Engineering a nanobody against an archaeal DUF4178 protein

The target is an archaeal DUF4178 domain-containing protein, or possibly one domain of it. Its site combines a helix near the N-terminus with strands and loops, setting hydrophobic side chains among acidic ones.

Target sequence: MSELEGFEEGEKVLFNDRKTPLTVQEVSEEELVVEGPGGGEYEIYFDEDTLLVCRKGNKRYSSYCEDLRSVGEWVRDGDCWRHSKTEAEISIVQNENGFYELESKKFQGELDNPAYGFTNKEAALEEAEKVVESNPEG

Starting nanobody (VHH): QLQLVESGGGLVQAGGSLRLSCTASGSGSRDGWFRQGPGKEREFVAVIYVSRGTTYYVDSVKGRFTISRDNAKNTLYLQMNSLKSEDTAVYYCAALQRLSKRFTMYWGKGTRVTVSS

The predicted pose of the binder on its target:
């Protein structure tokens, strides 16, 4: 069993300096195929012990894959987002003023609540989605 | 985190020899040497593959440099013989750490080799 066969189809990964997760499309003994959000596909594979990456079908122009990791994803359940790997949580709650704030658990990033909270839930929702999109690794 | 520490660099006369060492503070690595000369991009020098112990070298060092590994000491070596002025560079060791669903290449800080005429 190759070391790459530990990944699963549908899994989110990052390689090298990429900031936006890619989705594992294919897993085989020989390679991973991953797809970015724009639909571009890449092959990640070992040539003996060297980990390489190229655009799908274009191994002649491979470069080193210096970092490859599973990163998980945020899963939304109502007013709560939970990260599948780190178990970080972001939630929208009502505060003492009856406005809305973001709260977190196990989240290492910063939350930017207005002084008295968001005056409506839609504004809090937009900020929560910005936070999870900006923090794909949890 | 895997940390790599190079040593053995220095000033040497053309035709001389140096032996570089790279000790890893961590488990499991795939080992190679790279170098960066003045005003140049980092280039591959040598690699030793774990699966068969196969070695590969950039053409300019074939027959002069030998890569080897002491697994008991988790140490990678580069024996450099018949040194030339064009071998002047900062030499970096590199290793691929292999963990479950995580593969990360680590680089040492480098050791300077200067070959004088």
């Amino acid at each position: 069993m190759s070391e790459l066969e530990g990944f699963e189809e549908g899994e989110k990964v990052l390689f090298n300096d990429r900031k936006t997760p890619l989705t594992v499309q294919e897993v085989s003994e020989e390679e991973l195929v991953v797809e970015g959000p724009g639909g571009g596909e890449y092959e990640i594979y070992f040539d003996e012990d060297t980990l390489l990456v190229c655009r799908k079908g274009n191994k002649r122009y491979s470069s080193y894959c210096e970092d490859l990791r599973s990163v998980g994803e945020w899963v939304r359940d109502g007013d709560c987002w939970r990260h599948s790997k780190t178990e970080a949580e972001i939630s929208i709650v009502q505060n003492e003023n009856g406005f809305y704030e973001l709260e977190s658990k196990k989240f290492q990033g910063e939350l930017d609540n207005p002084a008295y909270g968001f005056t409506n839930k839609e504004a809090a929702l937009e900020e929560a989605e910005k936070v999870v999109e900006s923090n794909p690794e949890g | 985190q895997l940390q790599l520490v190079e040593s053995g660099g220095g000033l040497v006369q053309a035709g001389g020899s140096l032996r570089l060492s790279c000790t890893a503070s961590g488990s499991g690595s795939r080992d190679g040497w790279f170098r960066q000369g003045p005003g140049k991009e980092r280039e591959f020098v040598a690699v030793i593959y774990v699966s068969r112990g196969t070695t590969y070298y950039v053409d300019s060092v074939k027959g002069r440099f030998t890569i080897s590994r002491d697994n008991a000491k988790n140490t990678l070596y580069l024996q450099m013989n018949s040194l030339k002025s064009e071998d002047t560079a900062v030499y970096y060791c590199a290793a691929l750490q292999r963990l479950s669903k995580r593969f990360t290449m680590y680089w040492g800080k480098g050791t300077r080799v200067t070959v004088s005429s």

All structures and binding effects here are predictions from modelled interfaces, not measurements. Numbering runs sequentially along each chain, without an antibody scheme.

Initially, binder F103 rests in a hydrophobic patch formed by target L4, F7, F46, L51 and L68. The backbones of binder residues 101, 103 and 105 hydrogen-bond to those of target S70, L68 and E66. Each round modifies the parent, the best design so far, and is compared with it.

Round 1 makes K101Q/R102N. Think of this as a large downgrade to predicted binding. In the parent, binder K101 forms a salt bridge with target E11, while binder R102 lies against the like-charged target R69. Neutral amides remove both the attraction and the possible repulsion, but the variant has no reliable pose to explain the loss.

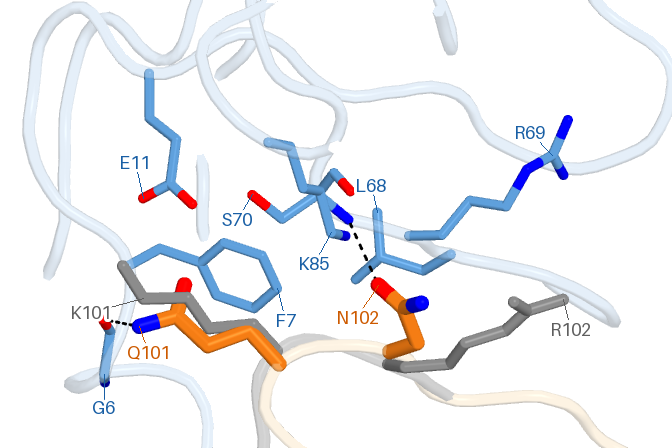
K101Q/R102N near target E11, R69 and S70, with old side chains gray, new ones orange and target residues blue. The close-ups each come from a single predicted structure, whose polar contacts are dashed; some don't hold up in repeat predictions, and the text doesn't count them.

In round 2, note that R30V/R102G greatly weakens predicted affinity. Binder R30 originally leans on target D49, and the variant cannot be placed with confidence. Shedding positive charge beside an acidic site may hurt, as may glycine's flexibility.

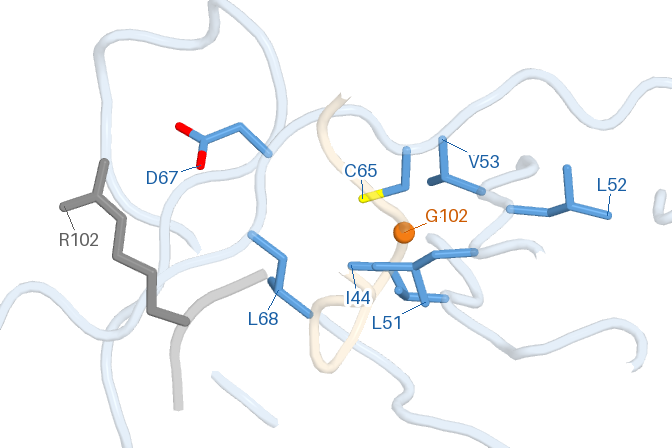
R102G, laid onto the parent's pose, near target D67 and L68.

Round 3 applies K101W/R102Y, yielding a much looser predicted binder. Again no dependable pose emerges. Bulky rings may fit poorly where the binder's backbone must approach target S70 and L68.

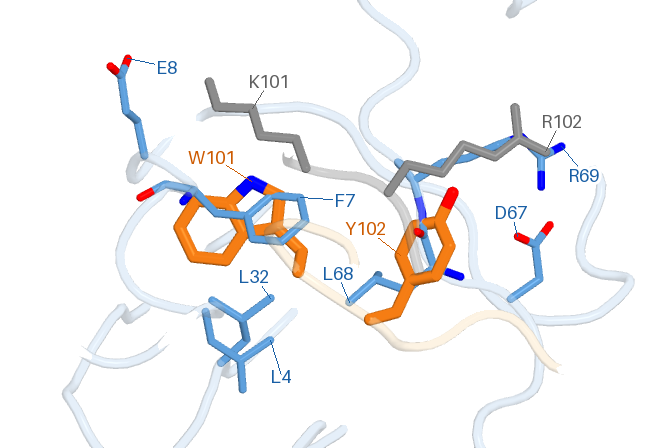
K101W/R102Y, laid onto the parent's pose, near target F7, D67 and R69.

With R102N/F103Y in place in round 4, the binder is predicted to roughly match the parent. Binder N102 hydrogen-bonds to the backbone of target S70. Binder Y103 gains hydrogen bonds to target E3 but leaves target F7, and binder R98 loses its salt bridge to E3. Gains and losses may cancel, and the starting design remains the parent.

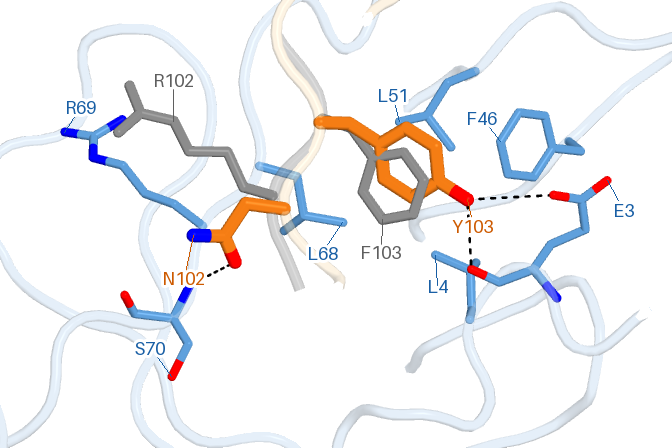
R102N/F103Y with target E3, F46, L68 and S70.

Round 5 makes K101N/M105L, which counts as a predicted upgrade to binding. Binder N101 replaces the salt bridge to target E11 with a hydrogen bond and also bonds to the backbone of target G6. Binder L105 keeps the backbone pairing with target E66 and adds contact with target L51, a natural partner for a branched hydrocarbon. Either substitution could be responsible, and both are carried forward.

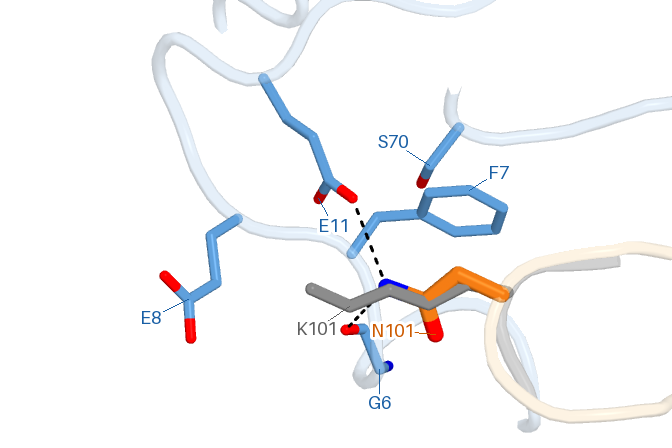
K101N with target G6, F7, E11 and S70.

In round 6, Y49R/F103I improves predicted affinity. Binder Y49 has no stable contact in the parent, whereas arginine forms salt bridges with target E29 and D49. Binder R52 and R30 also gain bridges to those respective acids. The smaller binder I103 gives up target L4 and F46 but retains E3, F7, L52 and L68. Better charge pairing is a plausible cause, though the substitutions are not tested apart. This variant becomes the parent.

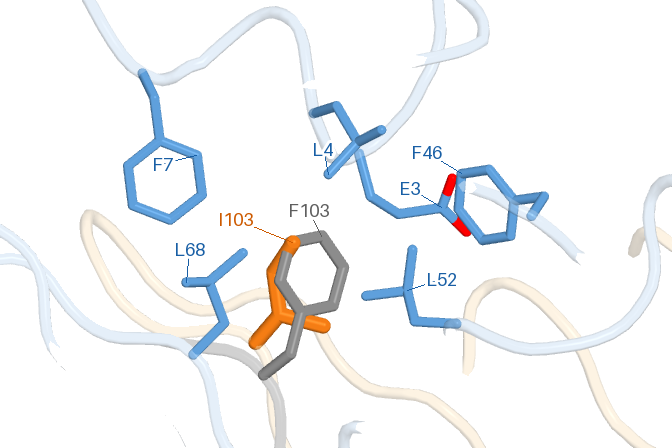
F103I with target E3, F7, L52 and L68.

R30H/R98S, applied in round 7, yields a looser predicted binder. Binder H30 still touches target F46 but lacks arginine's salt bridges to target E3 and D49. Binder S98 loses the hydrogen bonds that R98 makes to the target backbone at E3 and G6. Both positions seem to benefit from a long, charged hydrogen-bond donor.

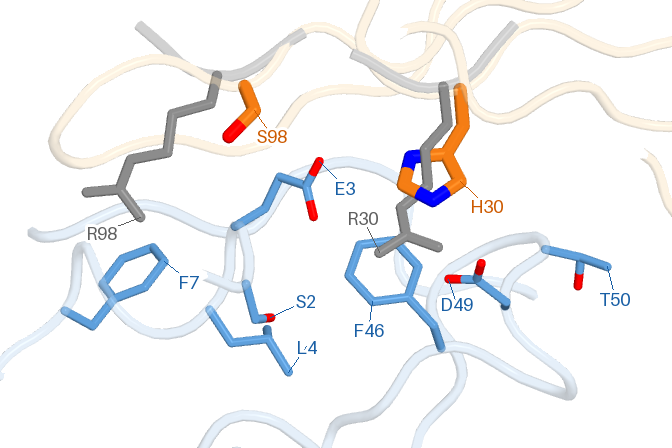
R30H/R98S with target E3, F7, F46 and D49.

With R102K/T104Y in round 8, the binder is expected to fall far short of the parent. Binder R102 bridges to target D67 in the parent, but lysine pairs with target E137 instead. Binder Y104 lies against target D67 and R69 without threonine's hydrogen bond to D67. Abandoning polar contact with that aspartate may explain the drop.

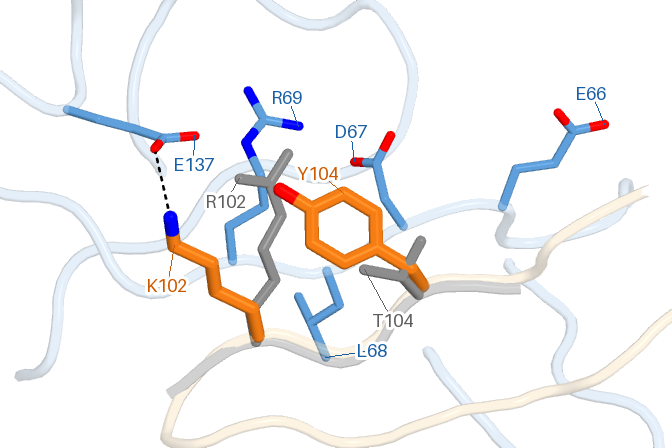
R102K/T104Y with target D67, R69 and E137.

Round 9 makes I103F/T104S. Think of it as a steep downgrade in modelled binding. Binder F103 regains target L4 and F46, but binder S104 only grazes target E66 and D67, losing the hydrogen bond. Since serine also has a hydroxyl, threonine's methyl group may help orient it, although the phenylalanine could share the blame.

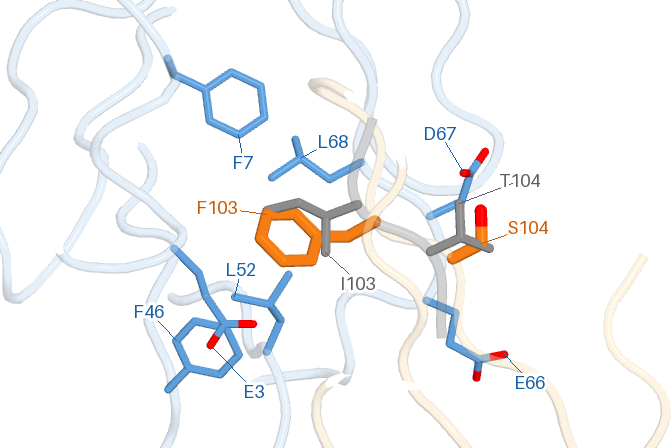
I103F/T104S with target F7, F46, D67 and L68.

In round 10, note that S29Y/R98K sharply weakens computed affinity. Binder Y29 preserves serine's contacts with target E3. Binder K98 also holds E3 but lets go of target G6 and F7. Charge alone therefore seems insufficient at position 98, where arginine's broad guanidinium group can span more of the helix.

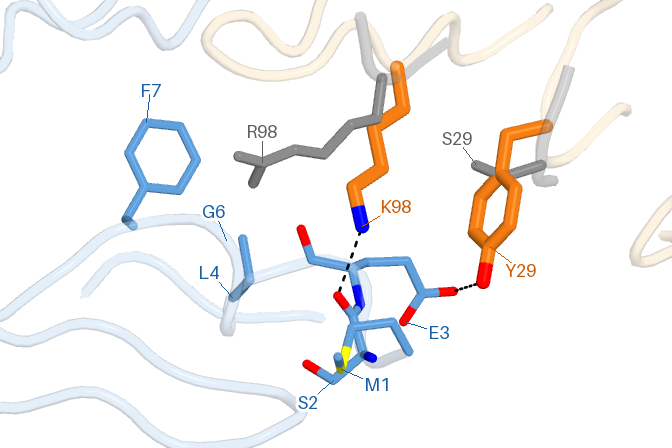
S29Y/R98K with target E3, G6 and F7.

Applying R30M/L105Y in round 11 yields a far looser predicted binder. Methionine cannot reproduce the salt bridges of binder R30, and tyrosine may crowd the space beside target L51 and E66. Without a trustworthy pose, these explanations remain conjecture.

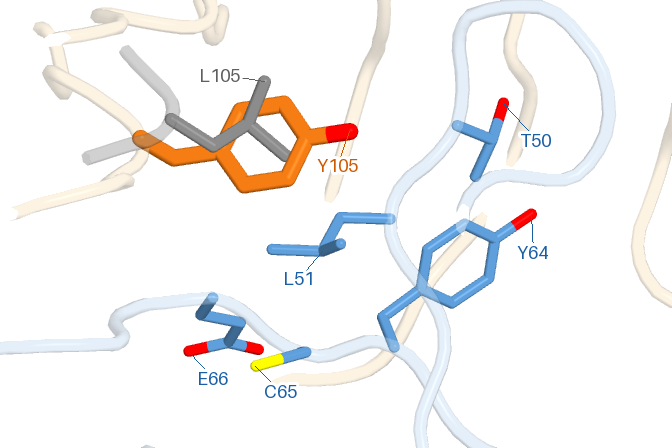
L105Y with target L51, Y64 and E66.

With L96Q/I103F in place in round 12, the binder is predicted to underperform the parent. Binder residue 96 shifts from target E3 and F46 to L51 and L52, hydrogen-bonding to the latter's backbone. Binder F103 again broadens its contacts, but binder S29 loses target E3 and binder R52 loses target E29. Local gains may come at the expense of the interface's edge.

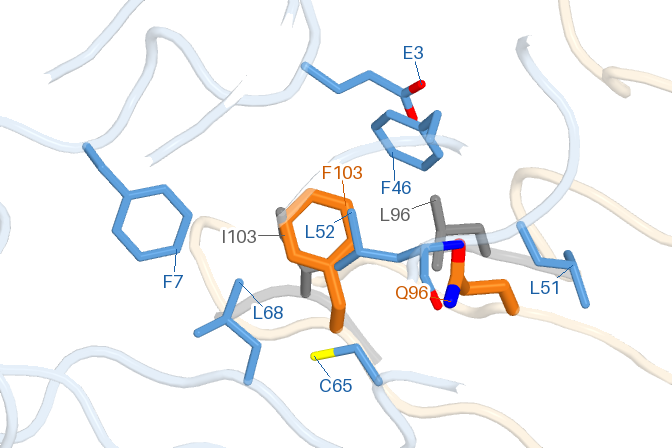
L96Q/I103F with target E3, F46, L51 and L52.

Round 13 makes R30T/I103L, a large downgrade to predicted binding. Binder L103 keeps most of isoleucine's neighbors, losing target L52. Binder T30 scarcely reaches the target and forms no salt bridges, making it the likelier cause.

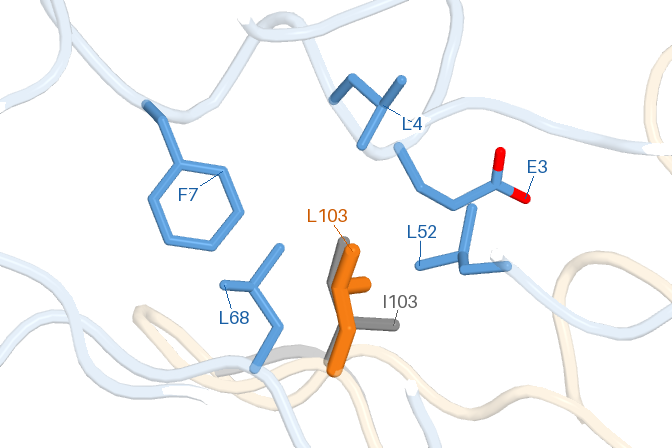
I103L with target F7, L52 and L68.

In round 14, S29T/I103T weakens predicted affinity. Binder T29 engages target E3 as serine does. Binder T103 gains a hydrogen bond to the E3 backbone but stops packing against target F7, L52 and L68. A small polar side chain probably leaves this hydrophobic patch underfilled.

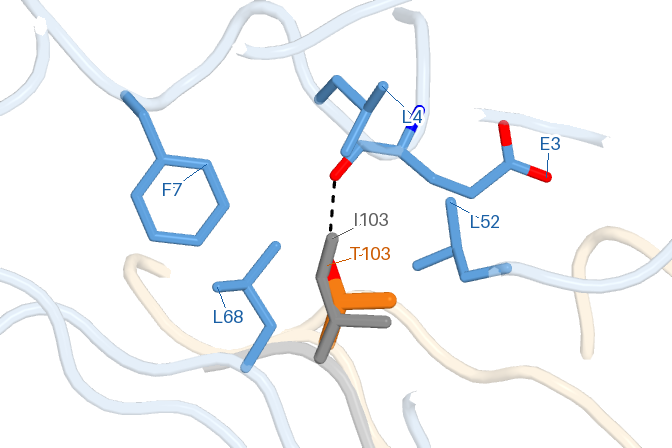
I103T with target E3, F7, L52 and L68.

L96A/R98K, applied in round 15, yields a much looser binder in the prediction. Alanine removes most of the side chain that meets target E3 and F46, and lysine may again cover less of the helix. The pose is too uncertain to confirm either idea.

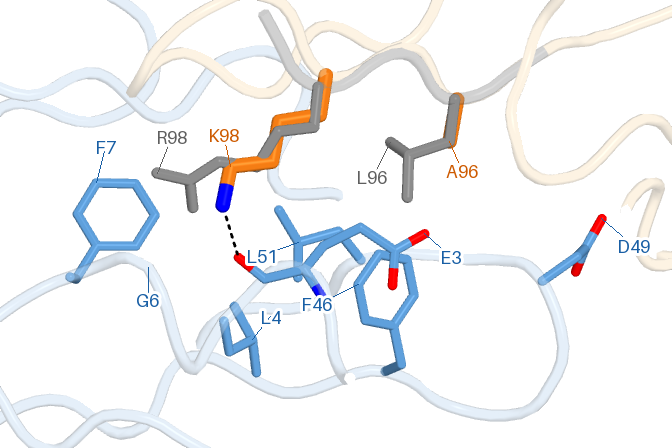
L96A/R98K with target E3, G6, F7 and F46.

With S29R/Y56L in round 16, the binder is expected to trail the parent badly. Binder R29 touches target E3 without serine's hydrogen bond, and binder L56 loses tyrosine's hydrogen bond and packing with target D49. Extra positive charge apparently cannot replace well-placed hydroxyl groups.

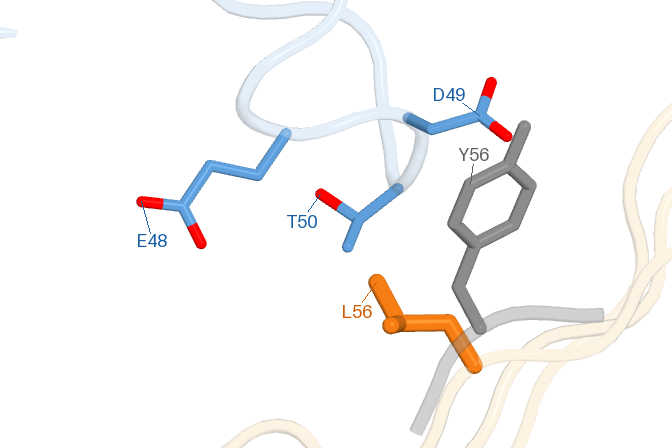
Y56L with target E48, D49 and T50.

The best design is that of round 6, carrying Y49R/K101N/F103I/M105L. It is predicted to bind far better than the start, with moderate confidence in its modelled interface.

Final sequence: QLQLVESGGGLVQAGGSLRLSCTASGSGSRDGWFRQGPGKEREFVAVIRVSRGTTYYVDSVKGRFTISRDNAKNTLYLQMNSLKSEDTAVYYCAALQRLSNRITLYWGKGTRVTVSS

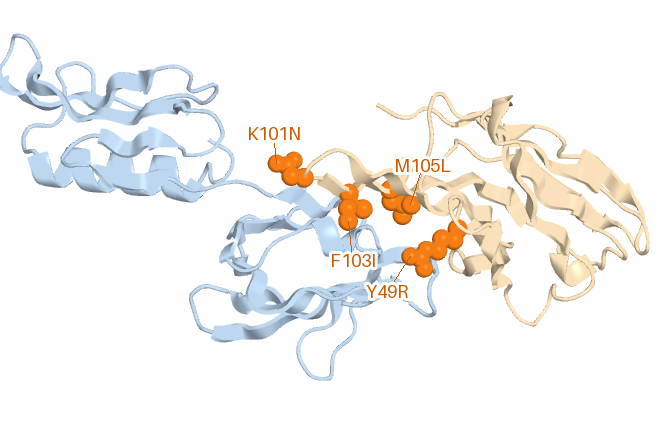
The final complex, with the target pale blue, the binder pale orange and side chains that differ from the start as orange spheres.

Because substitutions come in pairs, the preferences of single positions are inferences. The predictions favor a binder whose residues 101, 103 and 105 pair with the target backbone, presenting asparagine, isoleucine and leucine respectively, with another leucine at 96 against target F46. Around this core they favor arginine at binder positions 30, 49, 52 and 102 to meet target E3, E29, D49 and D67, and at 98 to hold the helix backbone. Binder S29, Y56 and T104 supply hydroxyl groups suited to the target's acids. The predictions argue against replacing the arginines at 30 and 98, making 96 or 103 small or polar, and placing tyrosine at 104 or 105.